Engineer: The target is a bacterial secreted protein, or possibly one domain of it: MKAWRASVGALLLMAGTASAATVQDHRCLSGGRNDRIHLEWRWLAGGGADVRYAGQRERLTLRRVSMETTVLAEDRPYQFDSVWEERIDGRLNGRYRLSTQGALVLDLSYERARDGRTTAFHDDPEAWQEDGCHWPGAEPPTAASGGLD

The starting minibinder is: MIEKLLEGVRGDLTEEEFEIFKEFVEEGLRTGDFEEAAKKVDLKTLGKLAAVVSAWLKKVEATGEEREEYDRIDFAMADVLELEQFRLYRRRR

The two are predicted to dock like this:
Amino acid sequence: MKAWRASVGALLLMAGTASAATVQDHRCLSGGRNDRIHLEWRWLAGGGADVRYAGQRERLTLRRVSMETTVLAEDRPYQFDSVWEERIDGRLNGRYRLSTQGALVLDLSYERARDGRTTAFHDDPEAWQEDGCHWPGAEPPTAASGGLD
Amino acid sequence: MIEKLLEGVRGDLTEEEFEIFKEFVEEGLRTGDFEEAAKKVDLKTLGKLAAVVSAWLKKVEATGEEREEYDRIDFAMADVLELEQFRLYRRRR
């Protein structure tokens, strides 16, 4: 079932929009075969995050399950390692493992829950703009738009 | 519960760093907002605090509400530090 064929406008009519978490910042990443998958990672106030794939309208809310801070060298930015769950309709769809240091994404991987397959992403700073990530001409992923399938 | 955390990290901090950490924790408890409290700590000190607490949490035997409170404090420091370092180093490009 394709996610974007669902009830048009239902999300725009919800009275609960006043409770949306504030976006703190974002990162832009690309990966997969031929670098064709493009992902906007947003940091949300209160320790949250969401992702959106280029060409998709849906955002997938993530829940952090671990966070670790490591000193690599006294005069270098610290390394942060976090694991985030992506759930769709309450079911685990996959996990993101993110490692960062300063402005660098050292590693981002997505492991799909149903079969354990992974997709690797790398930082794509050329897509970064203050108001979000921009990939001109990106086509939406095919029908399985809830996470990476 | 807070006393265990403070005692646990004291040996890894200078007296100045420890007082900064204690003031940060106390402000977060008073206001309910550890992220805002962490933003008041200078970035270098905050980084040391986050690393020391992260290391301590690997060793501590804590579960349930006790562990959740430690994580709340730790994750708030890490979140602030990560975002500020990203912003700082991004501008150098």

Analyst: All structures and outcomes here are computed predictions, not laboratory measurements.

Engineer: How is binding affected by E82→M in the binder?

Analyst: Very positively, by prediction. The glutamate, on binder helix 5, lies against target W43 and F80 and hydrogen-bonds to T100. Methionine gives up that bond, keeps both aromatic contacts and also reaches target M67. A flexible nonpolar chain probably suits this greasy patch better than a charge does. This variant becomes the working design.

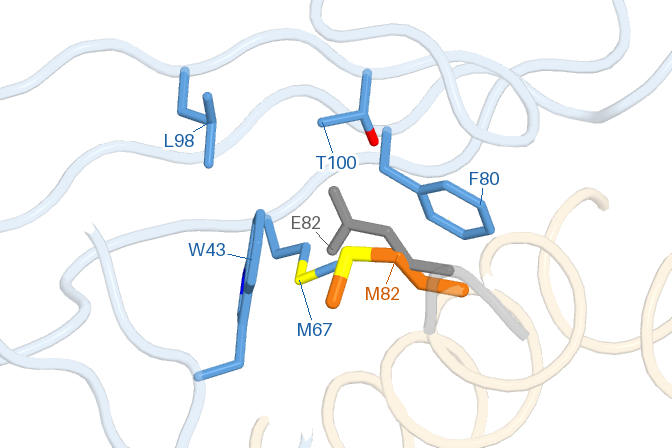
E82→M, with the old side chain in gray, the new in orange, and target W43, M67, F80, L98 and T100 in blue. Throughout, dashed lines are the polar contacts of just the one model drawn; the text goes by what most predictions agree on, which may be fewer bonds.

Engineer: With Y89→I in the binder, what outcome would you anticipate?

Analyst: A decline in predicted binding. Tyrosine covers target loop residues P77, G102 and A103, whereas isoleucine reaches only A103. Binder F86 also trades target T100 for G102 and A103. The broad ring seems better able to span these loops, so Y89 stays.

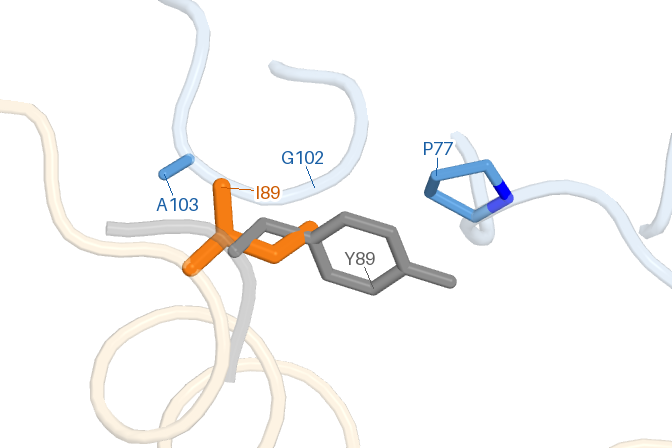
Binder Y89→I beside target P77, G102 and A103.

Engineer: After Q85→V, does the binder hold the target more or less avidly?

Analyst: Much less avidly, the prediction suggests. Glutamine rests against target P77, Y78 and G102 and hydrogen-bonds to the Y78 backbone. Valine retains only G102. Its side chain is shorter and cannot hydrogen-bond, so both reach and polarity may matter.

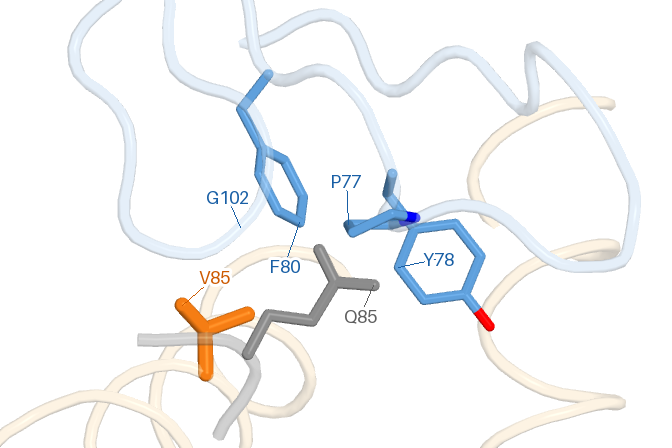
Binder Q85→V with target P77, Y78, F80 and G102.

Engineer: Is L81→Q bad news for the binder?

Analyst: Yes, very bad news for predicted binding. Both side chains touch target Y78 and F80, but a polar amide is probably a poorer partner for those rings than leucine. On helix 4, binder S54 also loses its contact and hydrogen bond with target T69, and binder K58 no longer nestles against target E68.

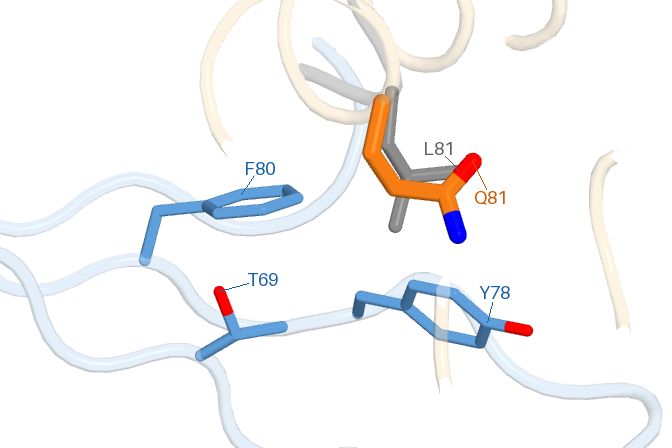
Binder L81→Q near target T69, Y78 and F80.

Engineer: Would the binder bind better or worse after D79→L?

Analyst: Far worse, as modelled. Aspartate forms a salt bridge with target R64, which leucine cannot do. That loss is a plausible cause, but this variant's placement on the target is too uncertain to say what leucine touches.

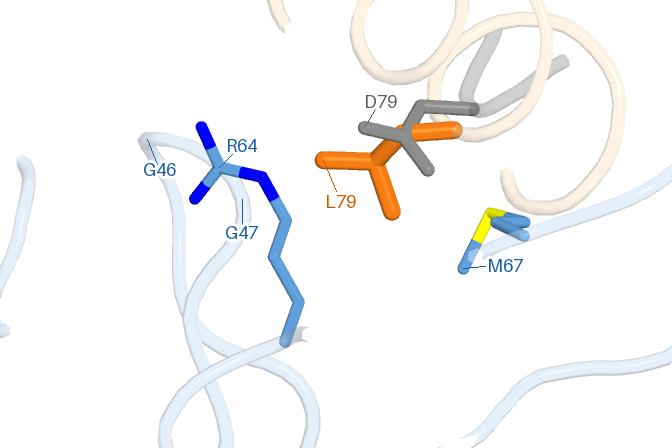
Binder D79→L with target G46, G47, R64 and M67.

Engineer: Is the binder substitution A51→G neutral as far as binding goes?

Analyst: Yes, it is predicted to be about neutral. Either residue at this helix 4 position only grazes target T69 and V71, so the methyl group seems to contribute little. Binder Q85 gains a hydrogen bond to the target G102 backbone without evident benefit. The working design keeps A51.

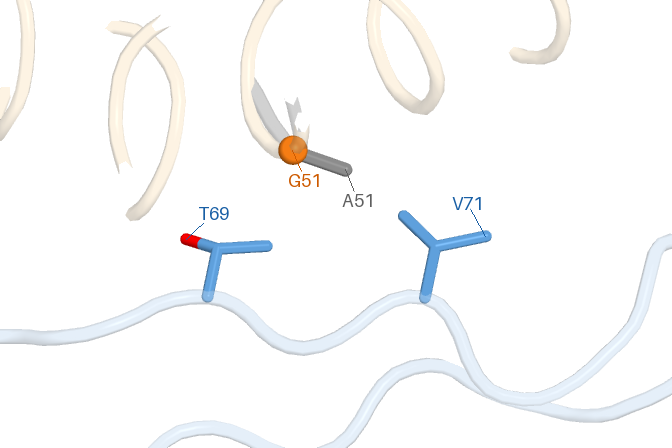
Binder A51→G opposite target T69 and V71.

Engineer: How does binding respond to M82→I in the binder?

Analyst: Very negatively, in the prediction. Methionine touches target W43, M67 and F80, while isoleucine keeps only F80, and binder F86 shifts from target T100 to A103. Being nonpolar is apparently not enough here: the patch seems to need methionine's longer, unbranched reach.

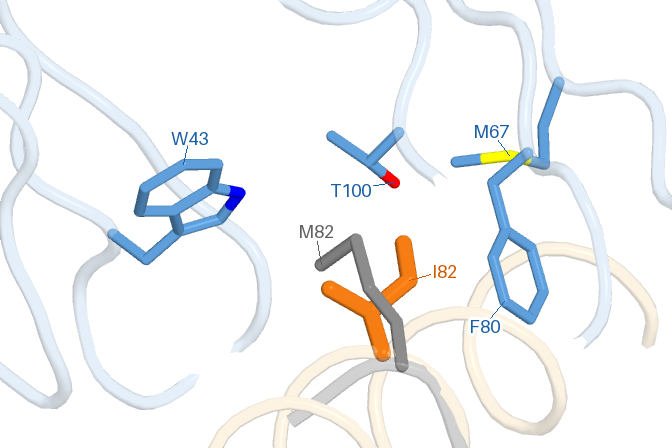
Binder M82→I among target W43, M67, F80 and T100.

Engineer: What would you anticipate from F75→I in the binder?

Analyst: A steep decline in computed binding. The phenylalanine ring lies along a target strand, over R64, S66 and M67. Isoleucine meets only R64, and binder S54 stops resting against target T69. A wide, flat side chain probably covers this stretch better.

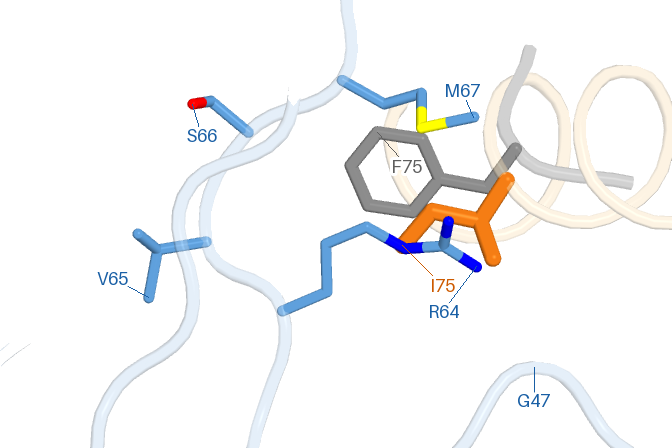
Binder F75→I alongside target G47, R64, V65, S66 and M67.

Engineer: After F86→W, does the binder bind more or less avidly?

Analyst: Far less avidly, going by the prediction. Phenylalanine sits against target D25, W43 and T100. Tryptophan instead hydrogen-bonds to D25 and leans on target R27 and A103, while binder Q85 loses its packing against target Y78 and G102. The larger ring may not fit the original site and may unsettle its neighbor.

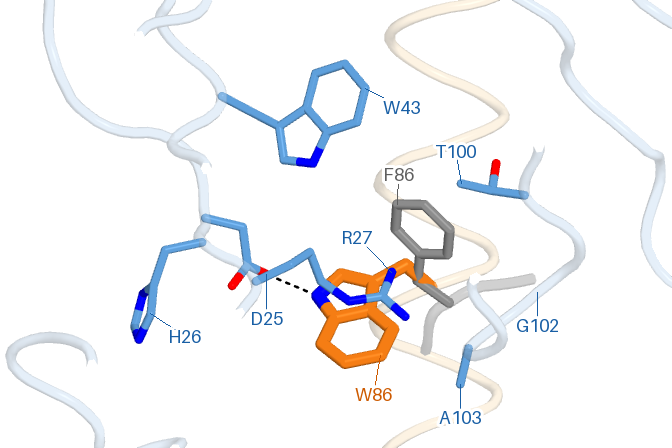
Binder F86→W with target D25, R27, W43, T100 and A103.

Engineer: Is A78→E in the binder bad news for binding?

Analyst: Yes, binding is expected to weaken. Alanine tucks against target M67 and F80. Glutamate keeps M67, adds target E68 and T69, and hydrogen-bonds to both the backbone and side chain of T69, but it loses F80. The new bonds apparently fail to repay that loss or the cost of fitting a bulky, charged group here.

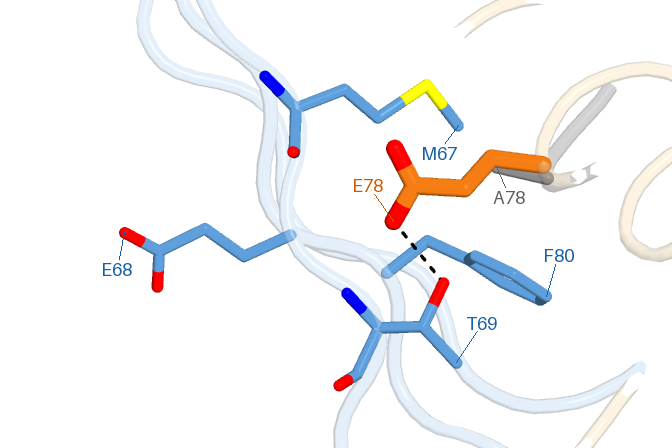
Binder A78→E next to target M67, E68, T69 and F80.

Engineer: Would the binder do better or worse with R90→V?

Analyst: Much worse, in predicted binding. Arginine makes a salt bridge with target D25, although it also sits near the positive target R27. Valine merely brushes target A103, and binder F86 exchanges target T100 for A103. Losing the charge pair and shifting F86 may outweigh any relief from repulsion.

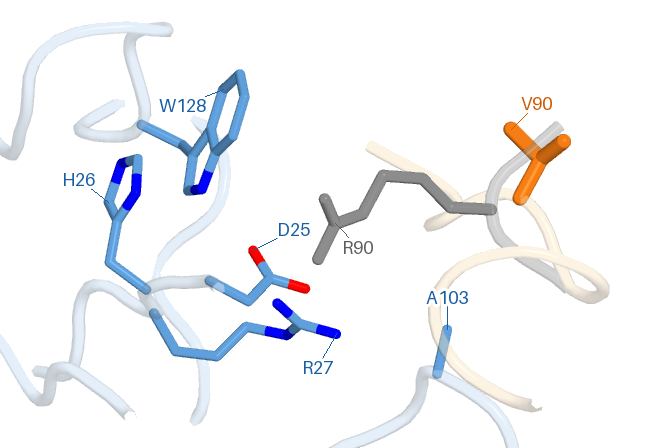
Binder R90→V with target D25, H26, R27, A103 and W128.

Engineer: Is G47→A in the binder a neutral change?

Analyst: No, it is predicted to be beneficial. Glycine, on helix 4, hardly reaches target Y78, whereas alanine's methyl group settles against it. Alanine also generally favors helices, which could help. Among other shifts, binder Q85 gains target F80 and loses P77, and binder S54 now leans on target E68 rather than T69. The working design now carries both A47 and M82.

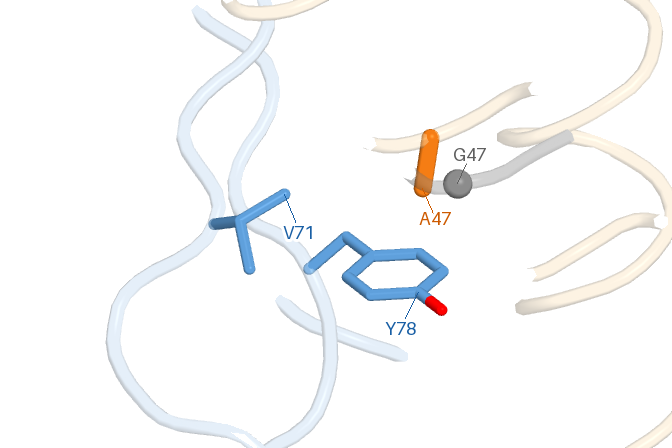
Binder G47→A facing target V71 and Y78.

Engineer: How is binding affected by the binder substitution K58→L?

Analyst: Negatively, as computed. Lysine, on helix 4, lies against target E68 and forms a salt bridge with it, while leucine scarcely touches it. The contacts alone cannot tell whether the cost comes from that loss or from placing a greasy side chain in polar surroundings.

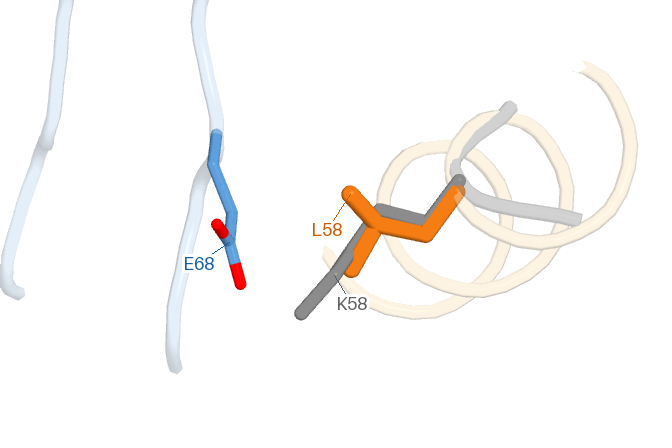
Binder K58→L beside target E68.

Engineer: And what outcome would you anticipate for K58→D?

Analyst: Essentially no change in predicted binding. The salt bridge disappears and aspartate puts a like charge near target E68, so the local contacts don't explain the result. A salt bridge gained between binder R90 and target D25 might compensate. Taken with the leucine variant, this suggests that polarity matters more here than the sign of the charge. The working design keeps K58.

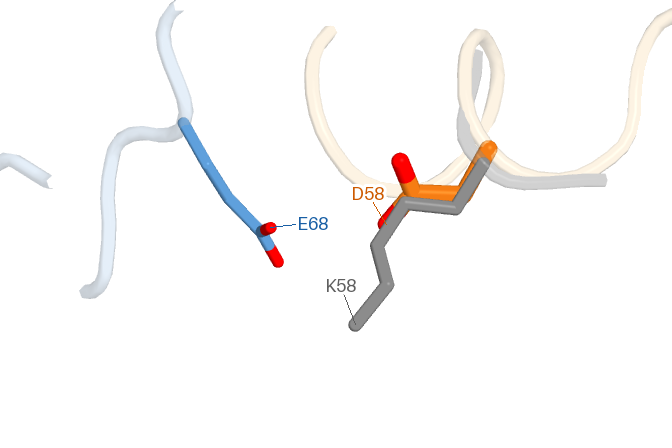
Binder K58→D beside target E68.

Engineer: After A78→T, does the binder engage the target more or less avidly?

Analyst: Less avidly, according to the prediction. Threonine keeps alanine's contact with target M67 but loses F80, just as glutamate does. Both substitutions are larger and more polar, which suggests that a small nonpolar residue fits this spot best.

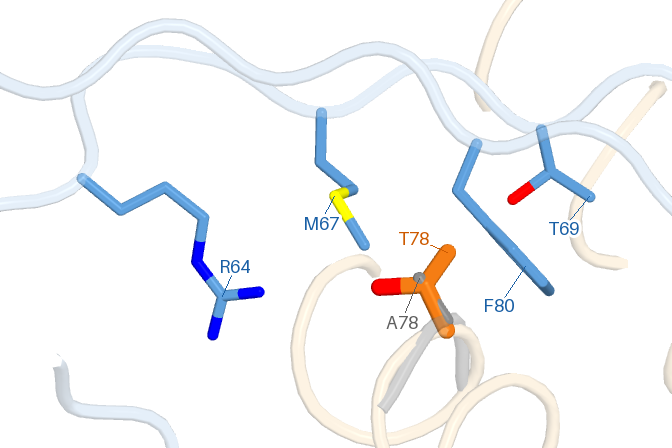
Binder A78→T with target R64, M67, T69 and F80.

Engineer: Is D79→S bad news for the binder?

Analyst: Yes, predicted binding falls sharply. Serine still reaches target R64, but through a hydrogen bond in place of the salt bridge, and binder Y89 loses target A103. Since leucine also fares badly here, the negative charge itself probably matters.

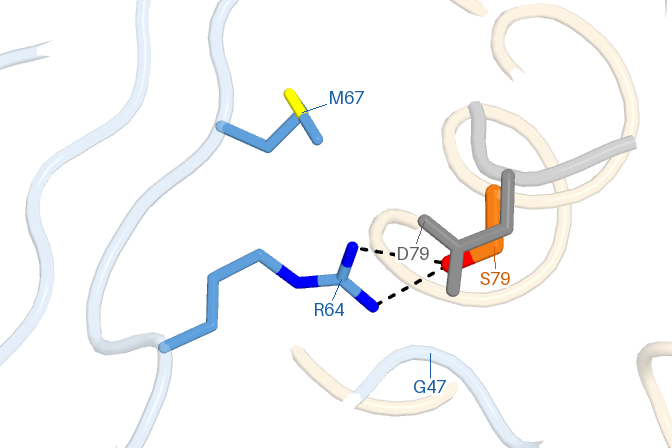
Binder D79→S near target G47, R64 and M67.

Engineer: Which design comes out best overall?

Analyst: The one combining E82→M and G47→A, which has a confidently modelled interface and is predicted to bind far better than the start: MIEKLLEGVRGDLTEEEFEIFKEFVEEGLRTGDFEEAAKKVDLKTLAKLAAVVSAWLKKVEATGEEREEYDRIDFAMADVLMLEQFRLYRRRR

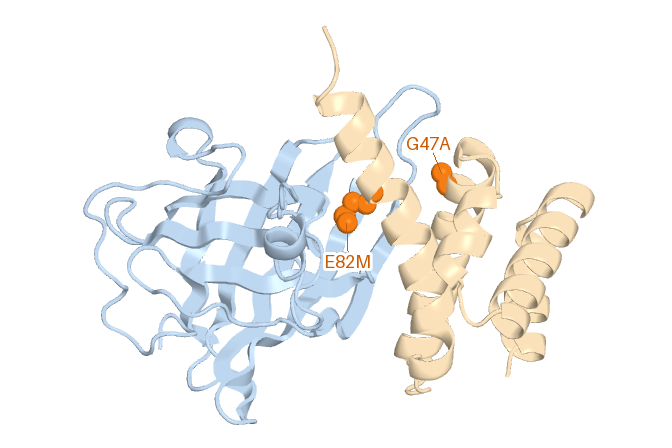
The whole final complex, with the target in pale blue, the binder in pale orange, and the side chains from E82→M and G47→A as orange spheres.

Engineer: What does this target want from a binder?

Analyst: The predictions favor an interface carried mainly by binder helix 5, with closely fitted nonpolar side chains against target W43, M67, Y78 and F80. On the binder, that means a long, flexible methionine at 82, leucine at 81 and a small alanine at 78. Around them, they favor aromatic rings at binder F75, F86 and Y89, and a glutamine at 85 that can reach the target Y78 backbone. They also favor a negative charge at binder 79 for target R64, and arginine at binder 90 near target D25, although that second salt bridge is absent from the final model.

On binder helix 4, they prefer alanine to glycine at 47, against target Y78, accept either at 51, and tolerate lysine or aspartate at 58 better than leucine. The binder changes they disfavor are polar groups at 78, 81 and 82, shorter branched side chains at 75, 82, 85, 89 and 90, a larger ring at 86, and loss of the charge at 79. Extra hydrogen bonds do not appear to make up for a poorer fit.